The target is a plasmid pRiA4b Orf3-like domain-containing protein from Pseudomonadota.

Target sequence: MSTTSTQKDLHAWQLYVELEDVRPKVWRRLLVPLTIELPRLHVMLLGGMGWDGAHVHEFIFGRDHYGATEPGREFPDDLMPEEDVTLTEALGTRKTFEYLYDFGDSWWHKIKVEQIVKLDSPIEYAQCVGGENACPPEDVGGSLGYEQFLEALIDPQHPEHAEMMEWIGRPFDPRAFDIDEADARLNARE

Starting minibinder sequence: GAMTPKELKAFKLARLVNRVEKALRKIQKVYDAVFINGEEFTDEKEKTVDDSIIAIEEGFANYLS

Predicted structure:
Amino acid sequence: MSTTSTQKDLHAWQLYVELEDVRPKVWRRLLVPLTIELPRLHVMLLGGMGWDGAHVHEFIFGRDHYGATEPGREFPDDLMPEEDVTLTEALGTRKTFEYLYDFGDSWWHKIKVEQIVKLDSPIEYAQCVGGENACPPEDVGGSLGYEQFLEALIDPQHPEHAEMMEWIGRPFDPRAFDIDEADARLNARE
Amino acid sequence: GAMTPKELKAFKLARLVNRVEKALRKIQKVYDAVFINGEEFTDEKEKTVDDSIIAIEEGFANYLS
């Protein structure tokens, strides 16, 4: 049993995650371990938002860019490996950072550090403690594509209504958000 | 596994497009605030524009390297 610095085991970052340029506004409030590393933060953001995770991502802290890289592979000069980097290290004294998911659909998230909270017990993954509205469907075509998708979906007389209904293949409500489902996605990630 | 030179260039292009579009959107929001909505062009707004221009310059430099 380790007896060193147990205070960090009980502390979490409280993050407000806002998906930019989407209406209705999609946001989540997440608690993540104070010691979280960027690859795991990426997975927690996927789970909190509702993204499938099939696409490339990048973290931006001011002028510092982090992404998934491999040692010995050629990558852009200004892209730093995210592996083994903690949020604490990358964030520095900043209160906000950005997360880009899917370079084709260009899903920008603005993430605000609201506070550090002390928990009754350590969290292994993350907790979703707030949110509103549904994550846009994967591959819908970014914010413009999502706007067009919603216009077609809500109007049965829209020329593309039937095509969009078939494409999504399920009921879709842009205002739906179930915090227990979001929290379950966070806790299902390994 | 390693990216081919063409694949690396394509990845740099995708990063460039995303960075430039984001920066231009920030500049447009400042323009709209000041010239459409009548807000003051504050030091904070000026910093947003300046930082966005720097991001564009860095994006071009990365693409060309």
């Amino acid at each position: 049993m380790s007896t060193t610095s147990t205070q960090k085991d009980l502390h979490a970052w409280q993050l407000y995650v806002e998906l930019e340029d989407v209406r209705p506004k999609v946001w989540r409030r997440l608690l993540v371990p104070l010691t979280i590393e960027l690859p795991r933060l990426h997975v927690m953001l996927l789970g909190g938002m509702g993204w499938d995770g099939a696409h490339v991502h990048e973290f931006i802290f001011g002028r510092d860019h982090y992404g998934a890289t491999e040692p010995g592979r050629e990558f852009p000069d200004d892209l730093m490996p995210e592996e083994d980097v903690t949020l604490t290290e990358a964030l520095g004294t900043r209160k906000t950072f950005e997360y880009l998911y899917d370079f084709g659909d260009s899903w920008w998230h603005k993430i605000k550090v609201e506070q550090i909270v002390k928990l009754d017990s350590p969290i292994e993954y993350a907790q979703c403690v707030g949110g509103e509205n549904a994550c846009p469907p994967e591959d819908v075509g970014g914010s413009l594509g999502y706007e067009q998708f919603l216009e077609a979906l809500i109007d049965p007389q829209h020329p593309e209504h039937a095509e969009m209904m078939e494409w999504i293949g399920r009921p879709f409500d842009p205002r739906a958000f179930d915090i227990d489902e979001a929290d379950a996605r966070l806790n299902a990630r390994e | 596994g390693a990216m081919t030179p063409k694949e690396l260039k394509a990845f740099k292009l995708a990063r460039l497009v995303n960075r430039v579009e984001k920066a231009l959107r920030k500049i447009q929001k400042v323009y709209d605030a000041v010239f459409i909505n009548g807000e003051e062009f504050t030091d904070e707004k000026e910093k947003t524009v300046d930082d966005s221009i720097i991001a564009i310059e860095e994006g071009f430099a990365n693409y060309l390297s």

All structures and binding outcomes here are computed rather than measured, and may be mistaken.

Q: The binder's K26, on helix 1, forms a salt bridge with target E98. What does K26R do?

A: Predicted binding is about the same, so the starting design remains the current lead. R26 only grazes E98, which suggests that this salt bridge contributes little.

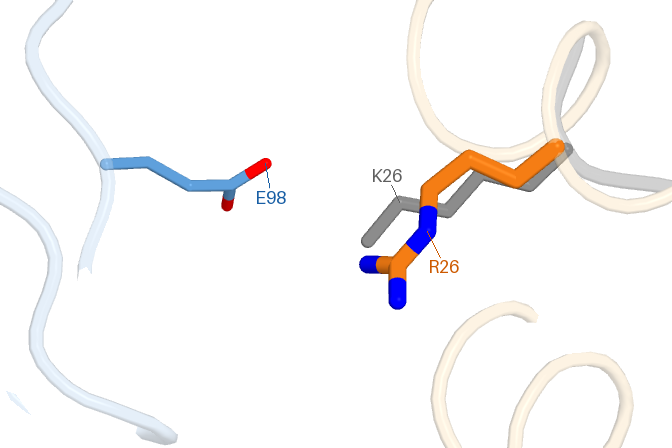
K26R beside target E98, with the old side chain gray, the new one orange and the target blue. Dashes in these pictures mark polar contacts in a single prediction; the text follows the consensus of the predictions, so the two can differ.

Q: Binder A14 rests against target F103, while binder N62, on helix 2, touches and hydrogen-bonds to target D78. What happens with A14L and N62V together?

A: The pair performs much like the current lead in silico, and neither swap is kept. L14 hardly reaches F103, and V62 stays against D78 without the hydrogen bond. The swaps could each be neutral or could offset one another.

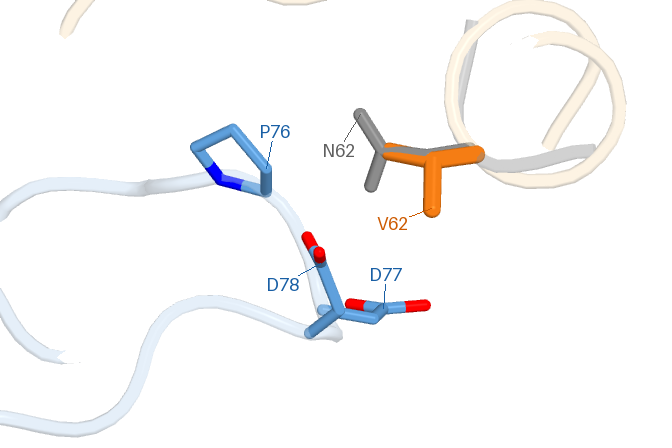
N62V with target P76, D77 and D78.

Q: What if N62A alone replaces that same hydrogen-bonding partner of target D78?

A: The modelled interface improves, and N62A is carried forward. A62 still lies against D78. Alanine favors a helix more than asparagine or valine does, which may outweigh the lost hydrogen bond, though the contacts alone do not explain the gain.

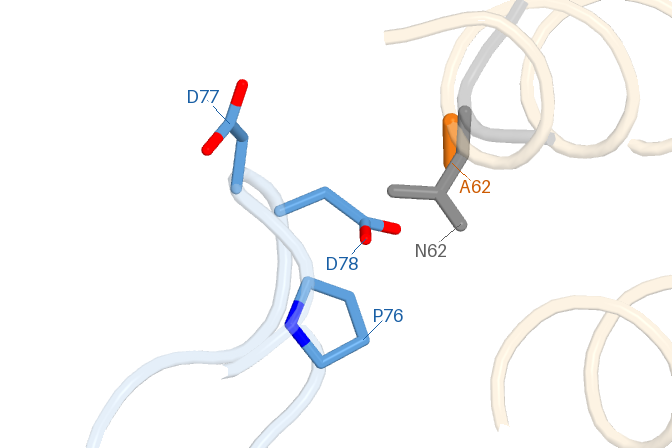
N62A with target P76, D77 and D78.

Q: Binder N18 nestles against target L100 and F103, hydrogen-bonding to the F103 backbone and to S106. Binder R25 pairs with target D21. How do N18G and R25H fare?

A: They are predicted to impair binding severely and are dropped. The binder can no longer be placed reliably, so its new contacts are unknown. Glycine removes the hydrogen-bonding side chain and tends to loosen helices, while histidine gives up most of the positive charge. Either could be responsible.

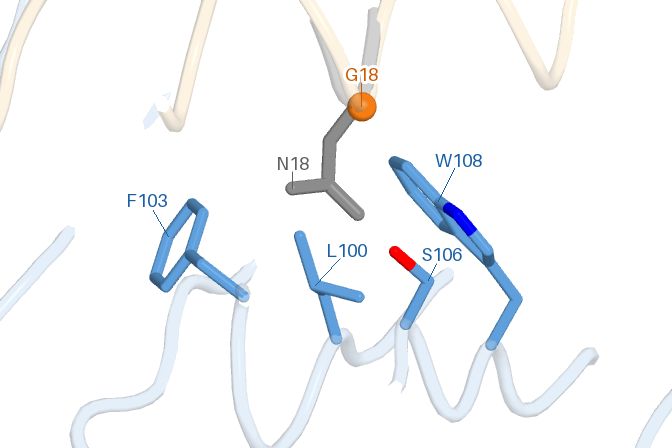
N18G among target L100, F103, S106 and W108.

Q: Back at binder A14, which touches target F103, what comes of A14I?

A: The modelled interface holds level, and alanine stays. I14 also meets F103, while binder F11 loses contact with target L79. Neither round with a larger residue at 14 suggests that extra bulk helps.

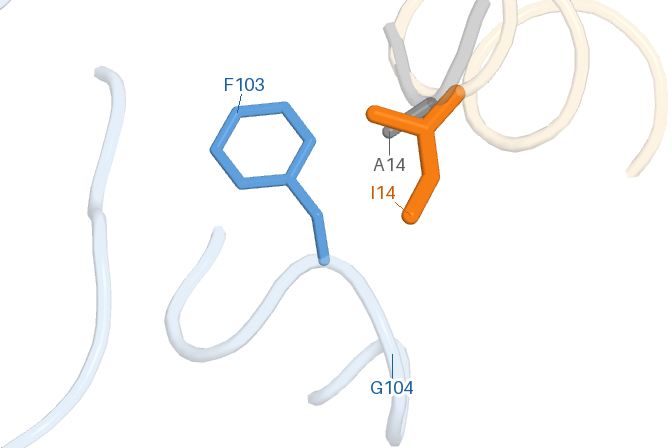
A14I beside target F103 and G104.

Q: G1, in the binder's opening loop, makes a backbone hydrogen bond to target R73. Does G1S matter?

A: Predicted binding hardly moves, and the swap is set aside. S1 only brushes R73, and binder R15 loses its contact with target L79. The chain's tip is probably too flexible for its hydrogen bond to count for much.

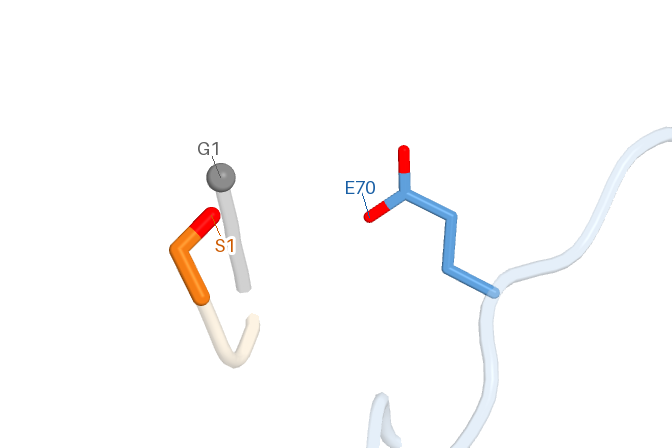
G1S with target E70.

Q: The binder's E58, on helix 2, leans on target R63 and forms a salt bridge with it. What follows from E58D?

A: This swap is predicted to stabilize the complex and joins N62A in the current lead. D58 keeps the salt bridge, and binder I54 now touches R63 too. The shorter acid may draw the arginine closer to helix 2.

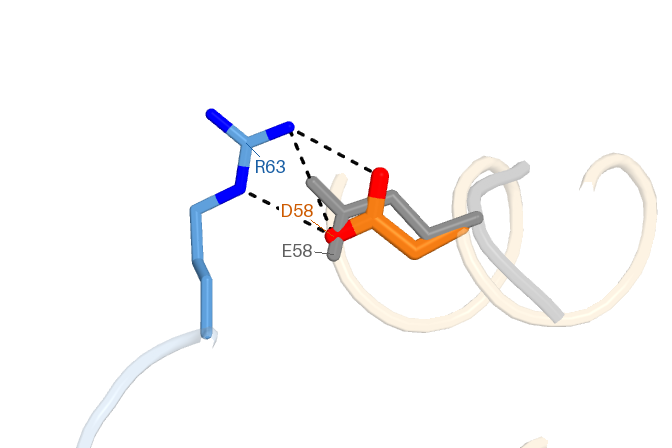
Binder E58D beside target R63.

Q: Binder N18 hydrogen-bonds to target F103 and S106, and binder D58 pairs with target R63. What is the effect of N18F with D58Q?

A: The variant underperforms badly in silico and is discarded. No dependable bound arrangement emerges. Phenylalanine cannot make asparagine's hydrogen bonds and may crowd the site, while glutamine lacks the charge that suits R63. Both rounds that replace N18 point to its importance, but neither isolates it.

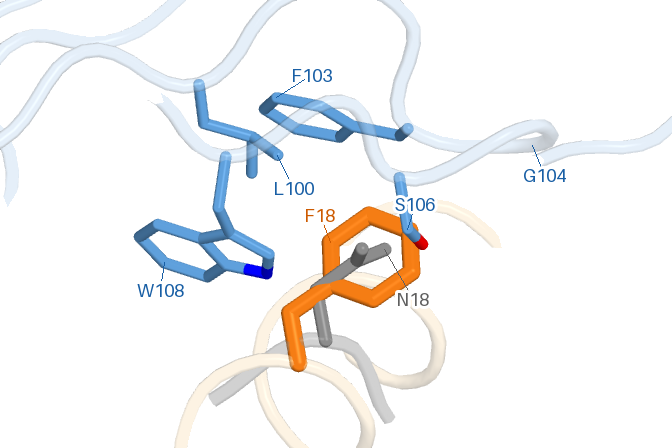
N18F among target L100, F103, G104, S106 and W108.

Q: Binder R15 forms salt bridges with the target's E58 and D78 and lies against its P76 and F103. Binder S65 just skims target D77. Where do R15K and S65T take the design?

A: The modelled interface deteriorates sharply, and the current lead stands. The binder's placement becomes uncertain. Lysine keeps the charge but lacks arginine's broad, flat head, which can engage both acids. That makes R15K the likelier cause, although S65T is not tested separately.

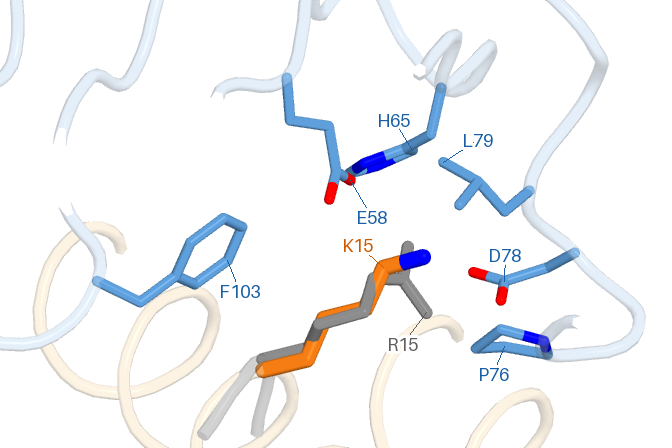
R15K, laid onto the earlier design's pose, with target E58, H65, P76, D78, L79 and F103.

Q: And if R15Y alone replaces the arginine between target E58 and D78?

A: It is predicted to destabilize the complex greatly, so R15 stays. There is no trustworthy pose to inspect, but here the loss belongs to a single position. Tyrosine offers a flat surface without a positive charge, and the site appears to need arginine's charge and shape together.

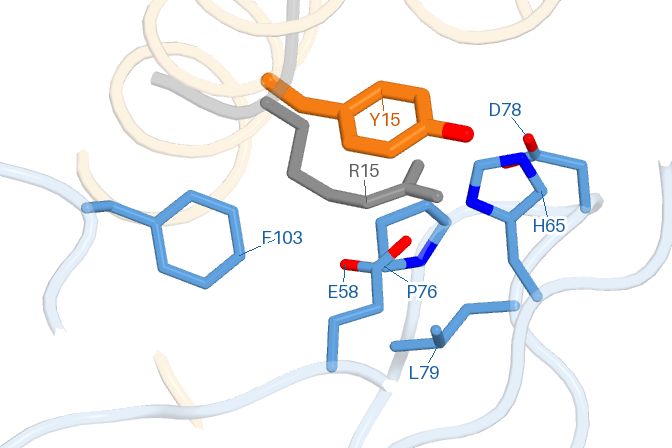
R15Y, laid onto the earlier design's pose, with target E58, H65, P76, D78, L79 and F103.

Q: Farther along helix 1, binder K29 makes a salt bridge with target D21. How does K29R compare?

A: The two designs roughly tie in silico, and lysine is retained. R29 makes the same salt bridge, so this spot seems indifferent to the shape of the charged group.

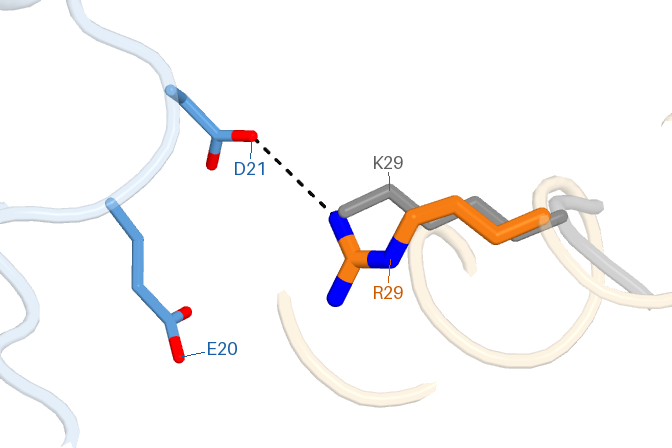
K29R near target E20 and D21.

Q: Binder R19 touches and hydrogen-bonds to target H65 and forms a salt bridge with target D78. Binder D58 pairs with target R63. What do R19K and D58E bring?

A: Together they are predicted to impair binding heavily, and neither is adopted. The variant has no reliable bound position. Because D58E restores the earlier glutamate, only R19K separates this design from the N62A design that docked well. Lysine probably cannot span H65 and D78 as arginine does.

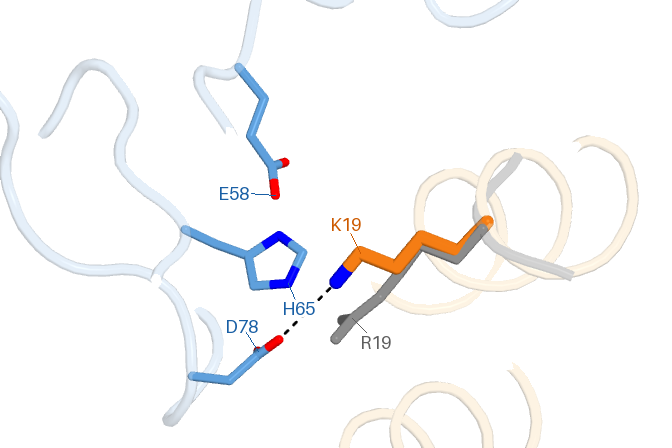
R19K with target E58, H65 and D78.

Q: Binder K22 forms salt bridges with target E20 and E98 and rests on W108, while binder I54 touches target R63. What results from K22H plus I54Q?

A: The pair outperforms the current lead in silico, and both swaps are carried forward. H22 hydrogen-bonds to E20 and E98 and still meets W108, and Q54 stays against R63. A ring may suit the tryptophan, and a polar side chain may suit the arginine, but the credit cannot be divided.

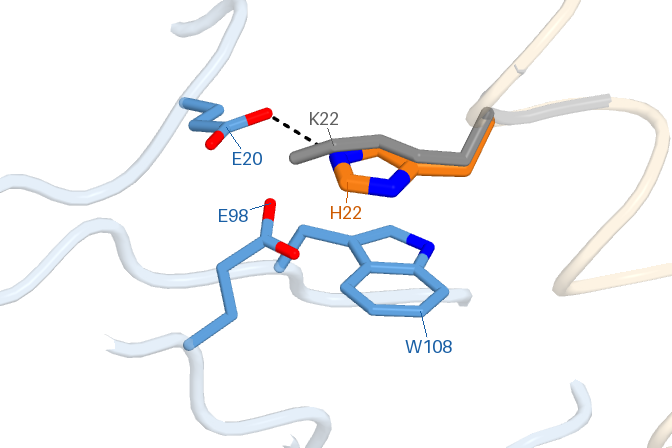
K22H among target E20, E98 and W108.

Q: A2, in the binder's opening loop, makes only glancing contact with target G72. What about A2Q?

A: The modelled interface is no better or worse, and alanine remains. Q2 grazes target R73 instead, apparently too lightly to matter.

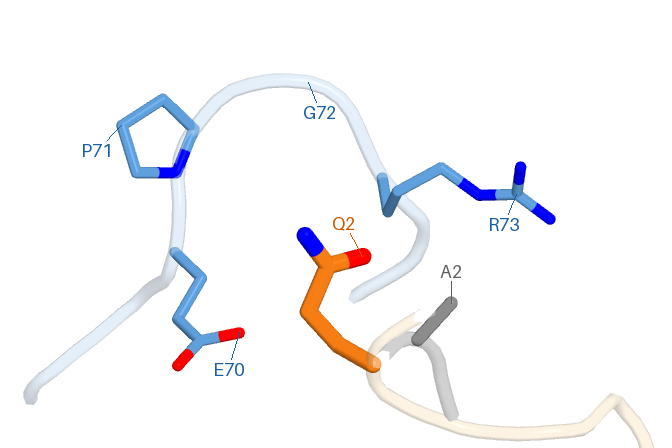
A2Q beside target E70, P71, G72 and R73.

Q: Binder F11 sits among target V56, P76, L79 and F103, and binder K29 pairs with target D21. How does the design respond to F11I and K29L?

A: Predicted binding stays about level, and the current lead is unchanged. I11 touches only P76, and L29 has no lasting contact with the target. The contacts do not explain why these losses cost so little.

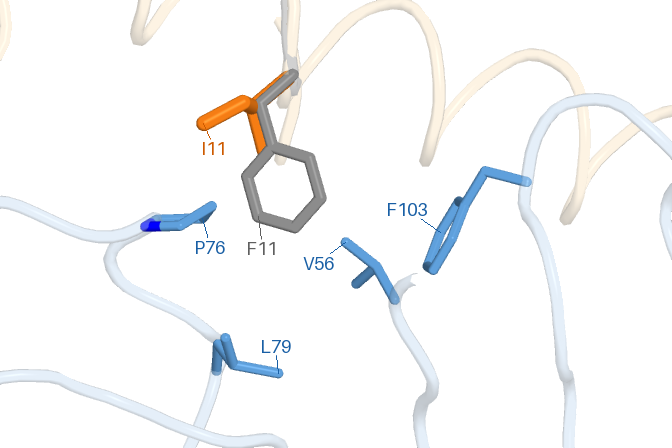
F11I among target V56, P76, L79 and F103.

The best design of the series carries K22H, I54Q, E58D and N62A. It far outperforms the start in silico, and its interface is predicted with confidence.

Its sequence is: GAMTPKELKAFKLARLVNRVEHALRKIQKVYDAVFINGEEFTDEKEKTVDDSIQAIEDGFAAYLS

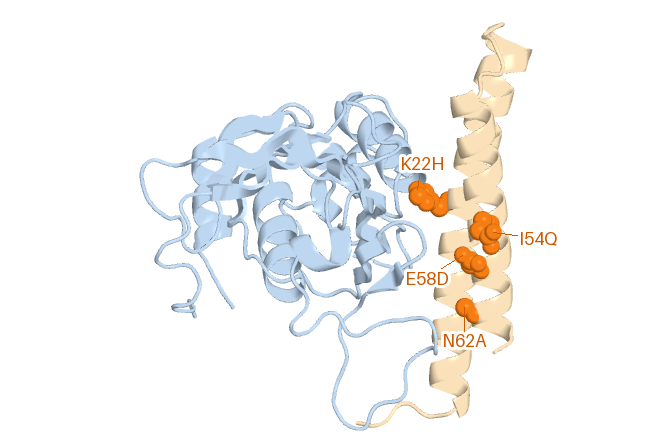
The whole final complex, with the target pale blue, the binder pale orange and the side chains that differ from the start as orange spheres.

The predictions favor a binder whose helix 1 presents arginine at 15, for target E58 and D78, and at 19, for target H65 and D78. They also appear to favor asparagine at 18, hydrogen-bonded to target S106 and the F103 backbone. Binder L8, F11 and A14 cover the nonpolar surface around target P76 and F103, with some latitude at 11 and 14. Histidine at 22, facing target E20, E98 and W108, is favored in combination with glutamine at 54. On helix 2, the preference is for a short acid at 58 beside target R63 and alanine at 62 against target D78.

The swaps tried at binder positions 1, 2, 26 and 29 offer no predicted gain. The changes to avoid are replacing R15 or R19, even with lysine, and probably giving up the hydrogen bonds of N18.